Scientist: The target is a DUF7126 family protein from Natronomonas sp., with this sequence: FERFCNVVGVTPDNVTEALEERGADVAHADGTANRPALEEAGIVDADLLVVTDAGLATAITVANDLNPDLRVVIYAHDSVPEAFKGQAGHIIDPELLGSETLAEELV

The starting binder is this nanobody: QVQLQESGGGLVQPGGSLRLSCAASGDIFRIVSAGWYRQAPGHQRELVAVKGLLFREDYTESVKGRFTISRDNARKMVYLQMNSLKPEDTAVYYCNARIILKGDYGGPPDDYWGQGTQVTVSS

Computed backbone of the complex, before any changes:
């Protein structure tokens, strides 16, 4: 399978483990997922960004600027602010689609 | 309960085209992935094409460039456009879908299969 770099909020979650079990290479952006954190997580060469904290949706704008070919998924309980919905490729509610099912579709 | 119903099979000359359709009905919350498999006599069922919910679209090597899978999520339809058909494509074609039922939100999808439709490519 292809390796992926993830960008997550302040916590790793069960989607990380599900992706790794399928062979993805997962890294996390620390803190507020600002530009330096995204760069240290390897976003420039990543295939996929997964955002698990809707409050960090601003990271999507920065990540797309750094990597125009990036695929983006928001995997968060609540919707992101309306200003960011057009920038995400897919928005998935964990209550409606489990992390193992999501990883099956991503990797 | 879920039912998958294939249609569009038949007899066609080599080089011809067919379009297979698969209609999903029942208590469906979400089709996570859908695809087509085929089985010729004496052979194991093999993947032909699969299309996921997000980014996945895979084809077995022998059909790449000739077959195209597509989905209409609103109508719960899955299609396989088969062009440049060869005698080697002769098989029963089965629709498969991995589906989450209404009421099973967040749970894993289950596999569902249609009964198959015959495709015969012969002079």
């Amino acid at each position: 399978f292809e390796r992926f770099c993830n960008v997550v909020g302040v916590t790793p979650d069960n989607v990380t483990e599900a992706l790794e079990e399928r062979g993805a290479d997962v890294a996390h952006a620390d803190g507020t997922a600002n530009r330096p954190a995204l760069e240290e997580a390897g976003i420039v060469d990543a295939d996929l960004l997964v955002v698990t904290d809707a409050g960090l949706a601003t990271a999507i704008t920065v990540a797309n600027d750094l990597n125009p070919d990036l695929r983006v998924v928001i995997y968060a309980h609540d919707s992101v602010p309306e200003a960011f919905k057009g920038q995400a490729g897919h928005i998935i509610d964990p209550e409606l689609l489990g992390s193992e099912t999501l990883a099956e579709e991503l990797v | 309960q879920v039912q998958l119903q294939e249609s569009g099979g038949g007899l066609v000359q080599p080089g011809g085209s067919l379009r297979l359709s698969c209609a999903a009905s029942g208590d469906i919350f979400r089709i996570v992935s859908a695809g087509w498999y085929r089985q010729a006599p004496g052979h194991q069922r093999e993947l032909v094409a699969v299309k996921g919910l997000l980014f996945r679209e895979d084809y077995t090597e022998s059909v790449k460039g000739r077959f195209t899978i597509s989905r209409d999520n609103a109508r719960k339809m899955v299609y396989l456009q088969m062009n440049s058909l060869k005698p080697e494509d002769t098989a029963v074609y089965y629709c498969n879908a991995r589906i989450i039922l209404k009421g099973d939100y967040g749970g894993p999808p289950d596999d569902y299969w249609g009964q198959g439709t015959q495709v015969t490519v012969s002079s």

Colleague: All the structures and outcomes here come from computation, not from experimental measurement.

Scientist: Numbering sequentially along each chain, what does Y105W in the binder's CDR3 do?

Colleague: It is predicted to weaken binding relative to the starting design. Tryptophan keeps the position aromatic, but it is bulkier and lacks tyrosine's hydroxyl. Neither design can be placed reliably on the target, so contacts cannot explain the difference.

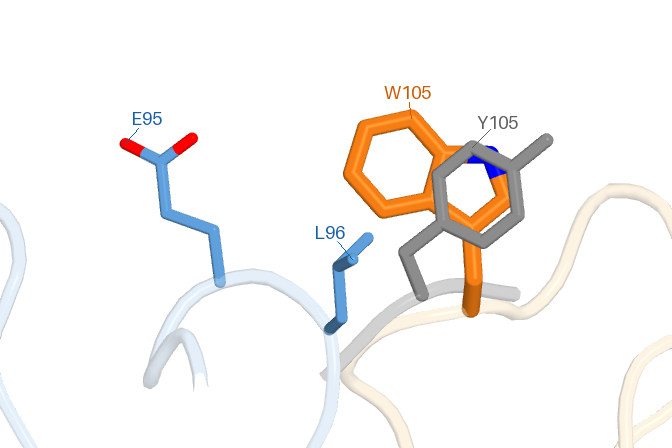
Binder edit Y105W near target E95 and L96, with the old side chain in gray, the new one in orange and the target's residues in blue. Only one of the repeated predictions is pictured each time, with dashes for its possible hydrogen bonds; a bond that most other predictions lack is treated as absent in the text.

Scientist: What about S33L, in CDR1?

Colleague: Predicted binding is reduced. A small polar side chain becomes a larger hydrophobic one, but how the binder sits is uncertain with either. The starting design remains the running best.

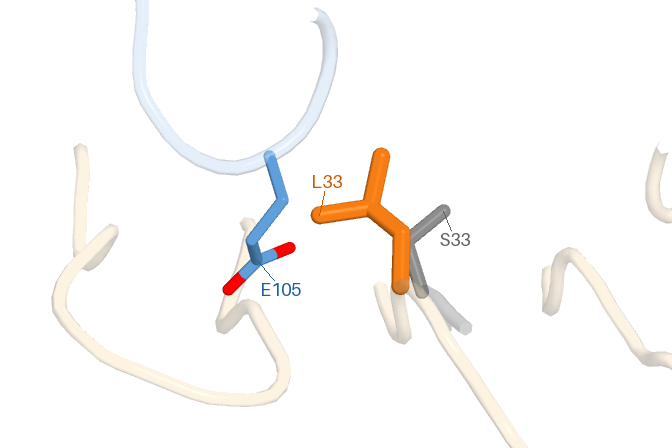
Binder edit S33L, shown with target E105.

Scientist: How does P108G in CDR3 fare?

Colleague: It is predicted to be deleterious. Proline restricts the backbone and glycine frees it, so the loop may become floppier. That is an inference from general chemistry, since neither version has a dependable modelled interface.

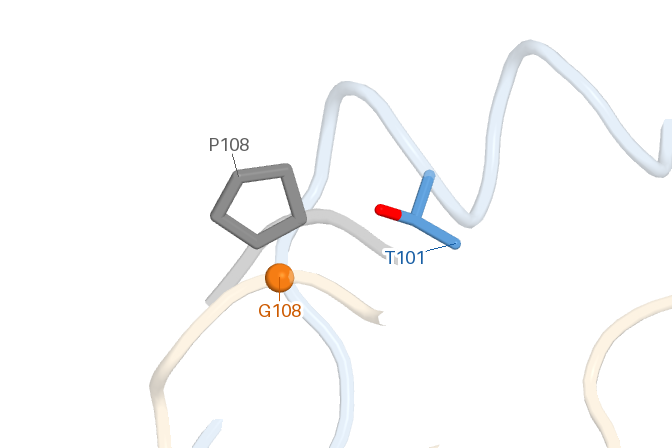
Binder edit P108G, shown with target T101.

Scientist: And R56F, in CDR2?

Colleague: That mutant is predicted to diminish binding. It trades a positive charge for an aromatic ring, again without trustworthy contacts to compare. The starting sequence stays as it is.

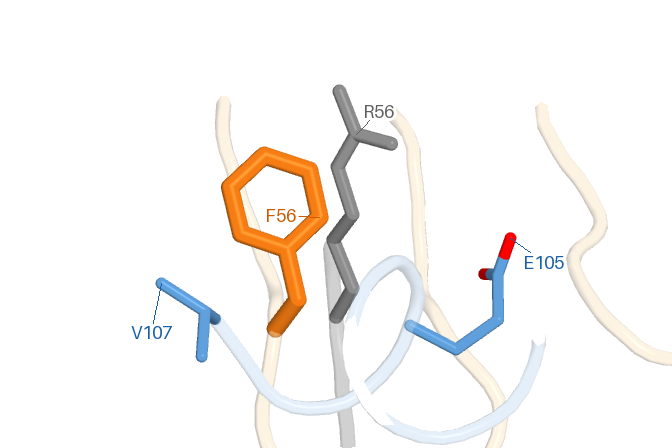
Binder edit R56F, with target E105 and V107.

Scientist: What happens with G106R in CDR3?

Colleague: It is predicted to strengthen binding, and it becomes the running best. With glycine the binder had no clear placement, whereas now it settles on a defined site. Binder R106 hydrogen-bonds to the backbone of target P94 and rests against target E95, both in a helix. A long, positive hydrogen-bond donor plausibly suits this acidic spot, though replacing glycine may also steady the loop.

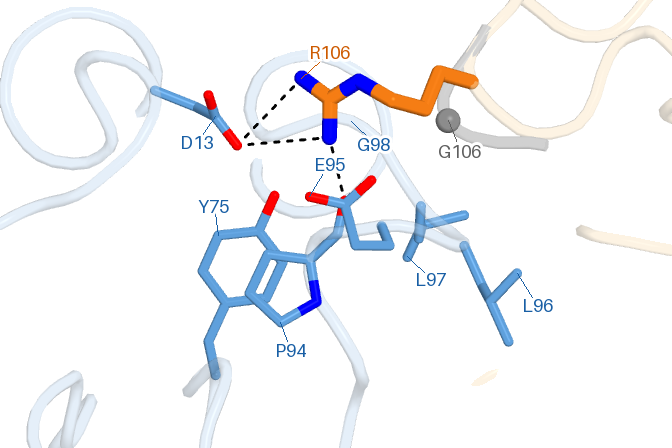
Binder edit G106R, with target residues including D13, P94, E95 and L96.

Scientist: With G106R carried forward, what does F55V in CDR2 do?

Colleague: It is predicted to be severely damaging. In the running best, binder F55 lies against target R71, V73 and H90 in the strands, along with G89 and L106. With valine, the binder's placement becomes uncertain. The likely reason is that a short, branched side chain cannot cover the patch that the broad ring spans.

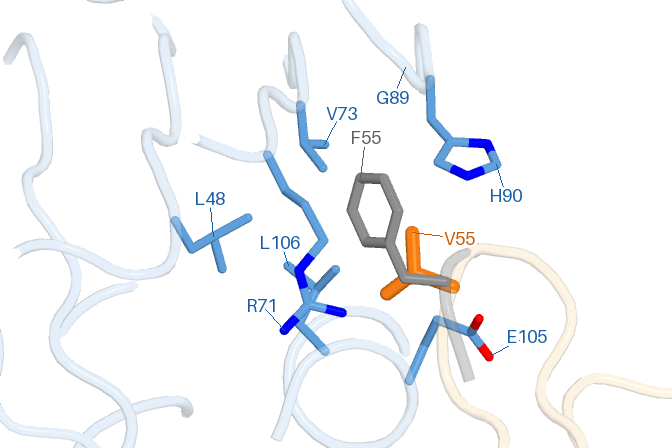
Binder edit F55V, with target residues including R71, V73, G89, H90 and L106.

Scientist: What is the prediction for P109I in CDR3?

Colleague: Predicted binding is sharply reduced. Binder P109 sits against target T101, and the isoleucine mutant has no well-defined interface. Isoleucine is also nonpolar, so what matters may be proline's compact ring or the constraint it puts on the backbone.

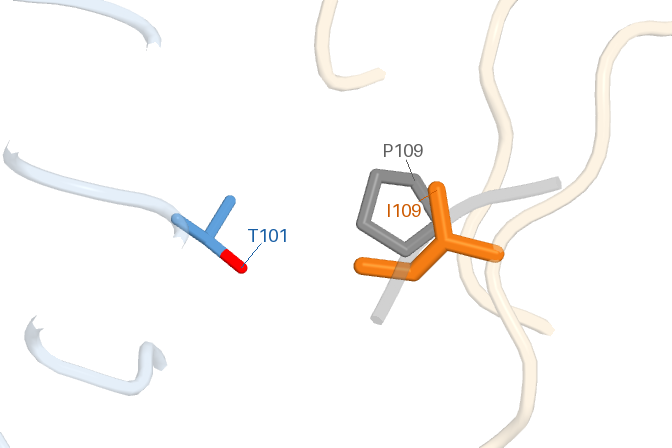
Binder edit P109I near target T101, with the mutant laid onto the earlier design's pose.

Scientist: How about R30S, in CDR1?

Colleague: It is predicted to weaken binding greatly. Binder R30 makes a hydrogen bond to the backbone of target L96, and with serine the complex is no longer modelled reliably. Serine can form hydrogen bonds too, but it is probably too short to make this one. It also removes a positive charge facing an acidic protein.

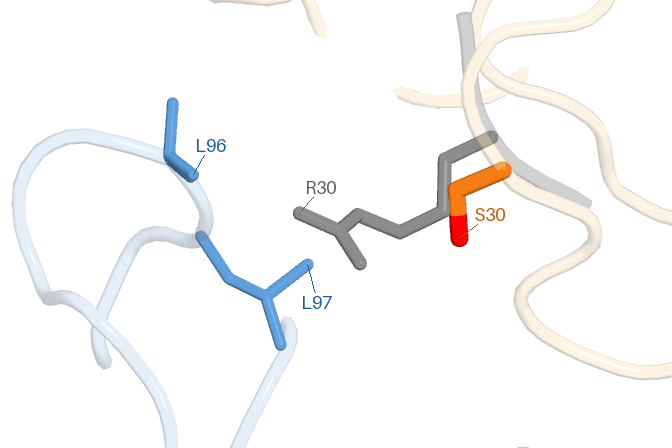
Binder edit R30S, with target L96 and L97.

Scientist: Back in CDR2, what does R56Y give?

Colleague: This edit is predicted to be strongly deleterious. In the running best, binder R56 forms a salt bridge with target E105, on a helix. Tyrosine offers a hydroxyl but no charge to pair with the glutamate, which may be why the mutant finds no convincing position on the target.

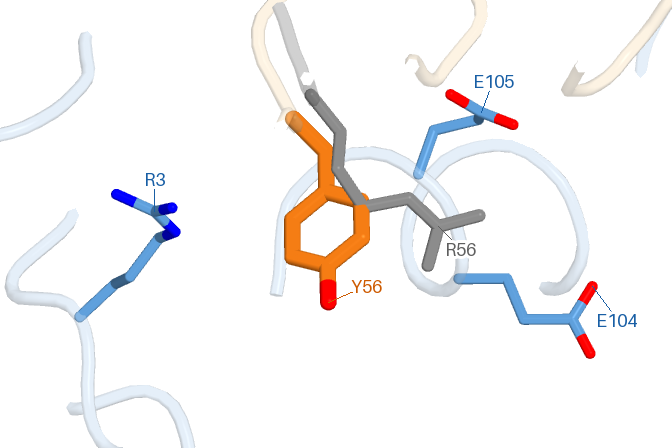
Binder edit R56Y, with target R3, E104 and E105.

Scientist: And L53V, in the same loop?

Colleague: It is predicted to diminish binding substantially. Binder L53 nestles against target L97 and E105, and also has a backbone hydrogen bond to E105. No contacts can be trusted for the valine mutant. Valine remains hydrophobic, but it is shorter and branches closer to the backbone, so it may fail to reach the target's L97.

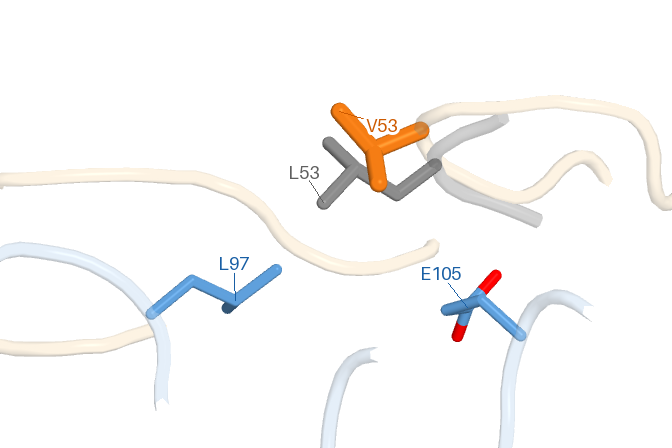
Binder edit L53V, with target L97 and E105.

Scientist: What comes of G107V in CDR3?

Colleague: Predicted binding is greatly reduced. Binder G107 only grazes target T101, so that contact hardly explains why valine leaves the interface unresolved. Perhaps the loop needs a backbone shape here that glycine adopts easily and valine does not.

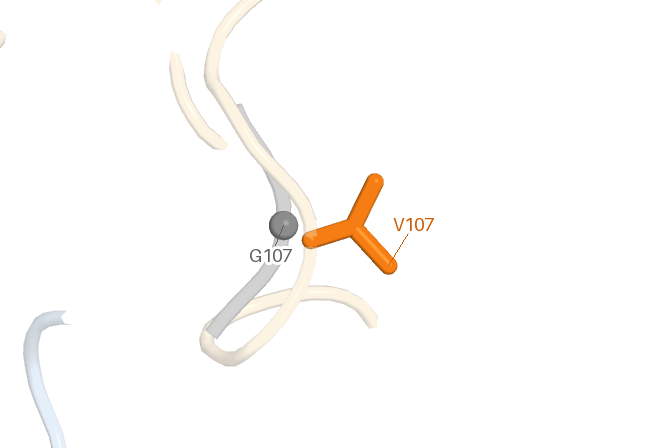
Binder edit G107V, with no target residue near enough to be drawn.

Scientist: How does F29M in CDR1 compare with the running best?

Colleague: It is predicted to be damaging, though less so than G107V. Binder F29 leans on target L96, and with methionine the binder's position is in doubt. A flat, rigid ring may offer that leucine a better surface than a flexible chain does.

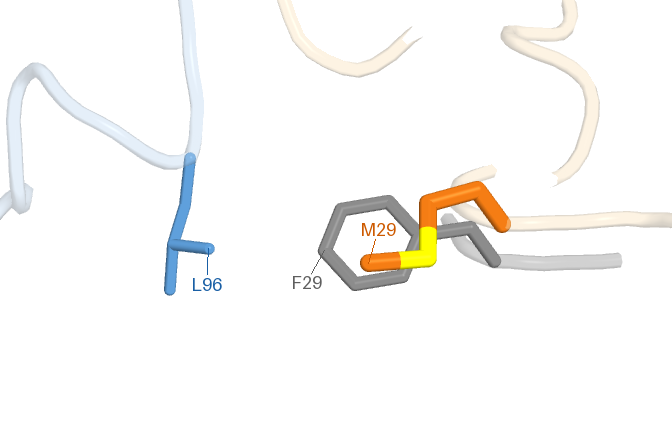
Binder edit F29M, shown with target L96.

Scientist: What about R56G in CDR2?

Colleague: It is predicted to weaken binding markedly. Glycine removes the side chain that paired with target E105, and no reliable arrangement emerges. Phenylalanine, tyrosine and glycine all fall short of arginine here, the first in the starting design. Since both large and tiny replacements lose, the missing charge and reach are a likelier cause than crowding.

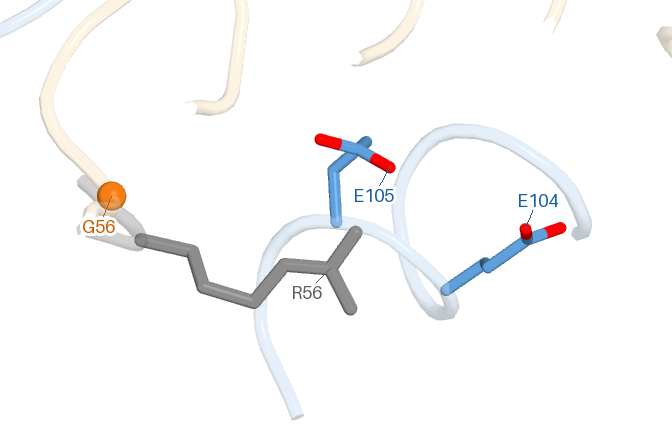
Binder edit R56G near target E104 and E105, with the mutant laid onto the earlier design's pose.

Scientist: In CDR3, what does P108I do?

Colleague: That mutant is predicted to be highly deleterious. Binder P108 makes only glancing contact with target T101, yet isoleucine leaves the binder without a settled orientation. So faint a contact says little about the loss, which may come from a change in loop shape.

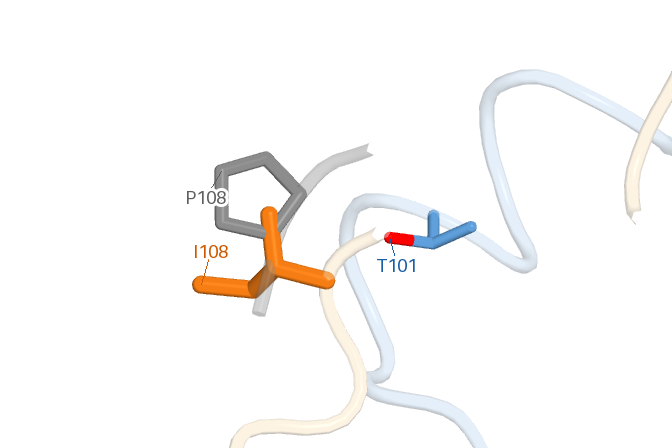
Binder edit P108I, shown with target T101.

Scientist: And P108N, a polar residue at the same position?

Colleague: Predicted binding is again much reduced. The light touch on target T101 gives way to an uncertain interface. Glycine in the starting design, and now isoleucine and asparagine, all do worse than proline, which suggests that its backbone constraint is what counts. The running best still carries only G106R.

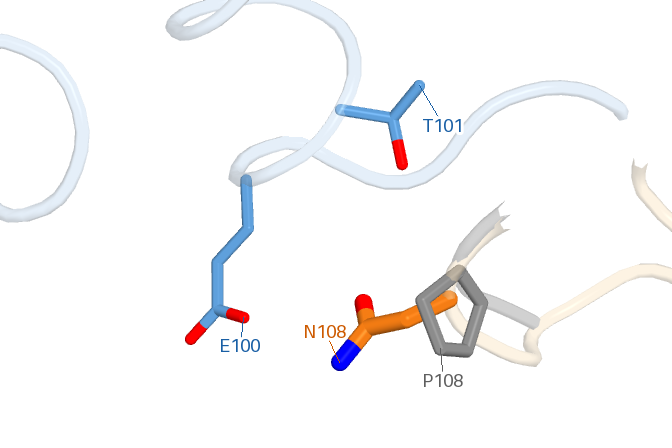
Binder edit P108N, with target E100 and T101.

Scientist: What happens with S33R in CDR1?

Colleague: It is predicted to boost binding, making S33R/G106R the running best. Binder S33 scarcely reached target E105, whereas R33 forms salt bridges with target E104 and E105. Nearby, binder R56 gains a hydrogen bond to the backbone of target E104, and binder L53 no longer packs against target E105. Leucine at position 33 was unfavorable, albeit in the starting design, so the gain probably comes from bringing positive charge to these glutamates more than from added size.

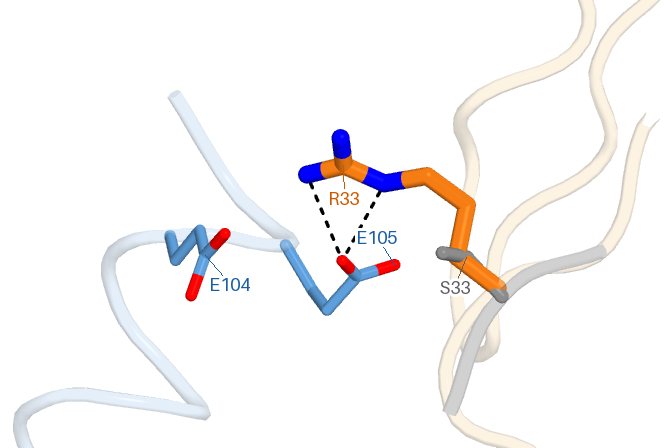
Binder edit S33R, with target E104 and E105.

Scientist: On top of S33R/G106R, what does L53M in CDR2 do?

Colleague: It is predicted to be advantageous, and it is kept. Binder M53 lies against target L97 as leucine did, while the backbone hydrogen bond to target E105 is no longer seen. The contacts therefore do not explain the gain. Given the loss with valine, one possibility is that a longer, unbranched hydrophobic chain fits this spot more comfortably.

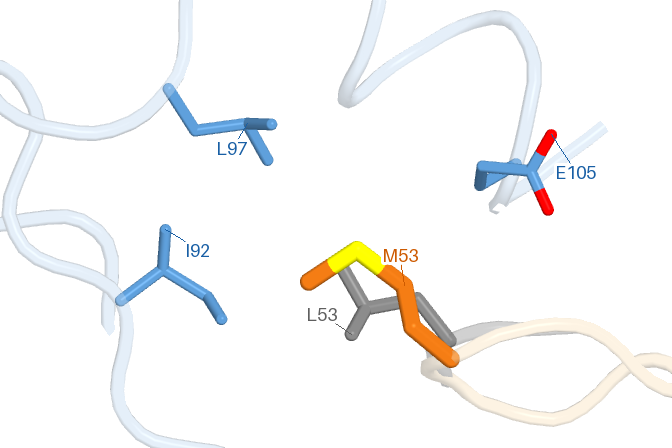
Binder edit L53M, with target I92, L97 and E105.

Scientist: Which design is the best overall?

Colleague: S33R/L53M/G106R, whose predicted binding is greatly improved over the start and whose interface is modelled with confidence. Its sequence is: QVQLQESGGGLVQPGGSLRLSCAASGDIFRIVRAGWYRQAPGHQRELVAVKGMLFREDYTESVKGRFTISRDNARKMVYLQMNSLKPEDTAVYYCNARIILKGDYRGPPDDYWGQGTQVTVSS

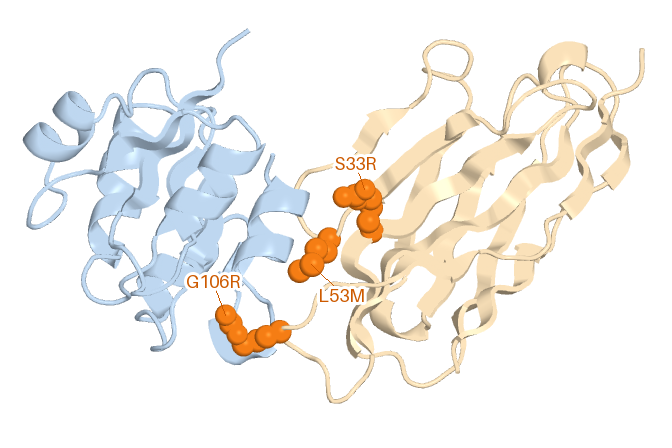
The whole final complex, with the target in pale blue, the binder in pale orange and the side chains changed by S33R/L53M/G106R as orange spheres.

Scientist: What does this target want from a binder?

Colleague: The predictions favor long, positive side chains facing its acidic residues and accessible backbone. In the final model, binder R33 pairs with target E104 and E105, and binder R98, which was never edited, also pairs with E104. Binder R106 keeps its contacts with target P94 and E95 and now shows a salt bridge to target D13. Binder R30 and R56 hydrogen-bond to the target's backbone at L96 and E104, respectively.

They also favor hydrophobic side chains of suitable shape: an aromatic ring at binder position 55 for the patch around target V73, H90 and L106, phenylalanine at 29 for target L96, and methionine at 53 for target L97. Binder Y105 also meets target L96, and was preferred to tryptophan in the starting design. Binder V32 and L54 add packing, with L54 making a backbone hydrogen bond to target H90, though neither was varied.

In CDR3, the predictions favor keeping binder G107, P108 and P109, probably for the loop shape they allow. They argue against removing the binder's arginines at 30 and 56, shortening positions 53 or 55 to valine, and assuming that a loop residue is free to change just because it makes little contact with the target.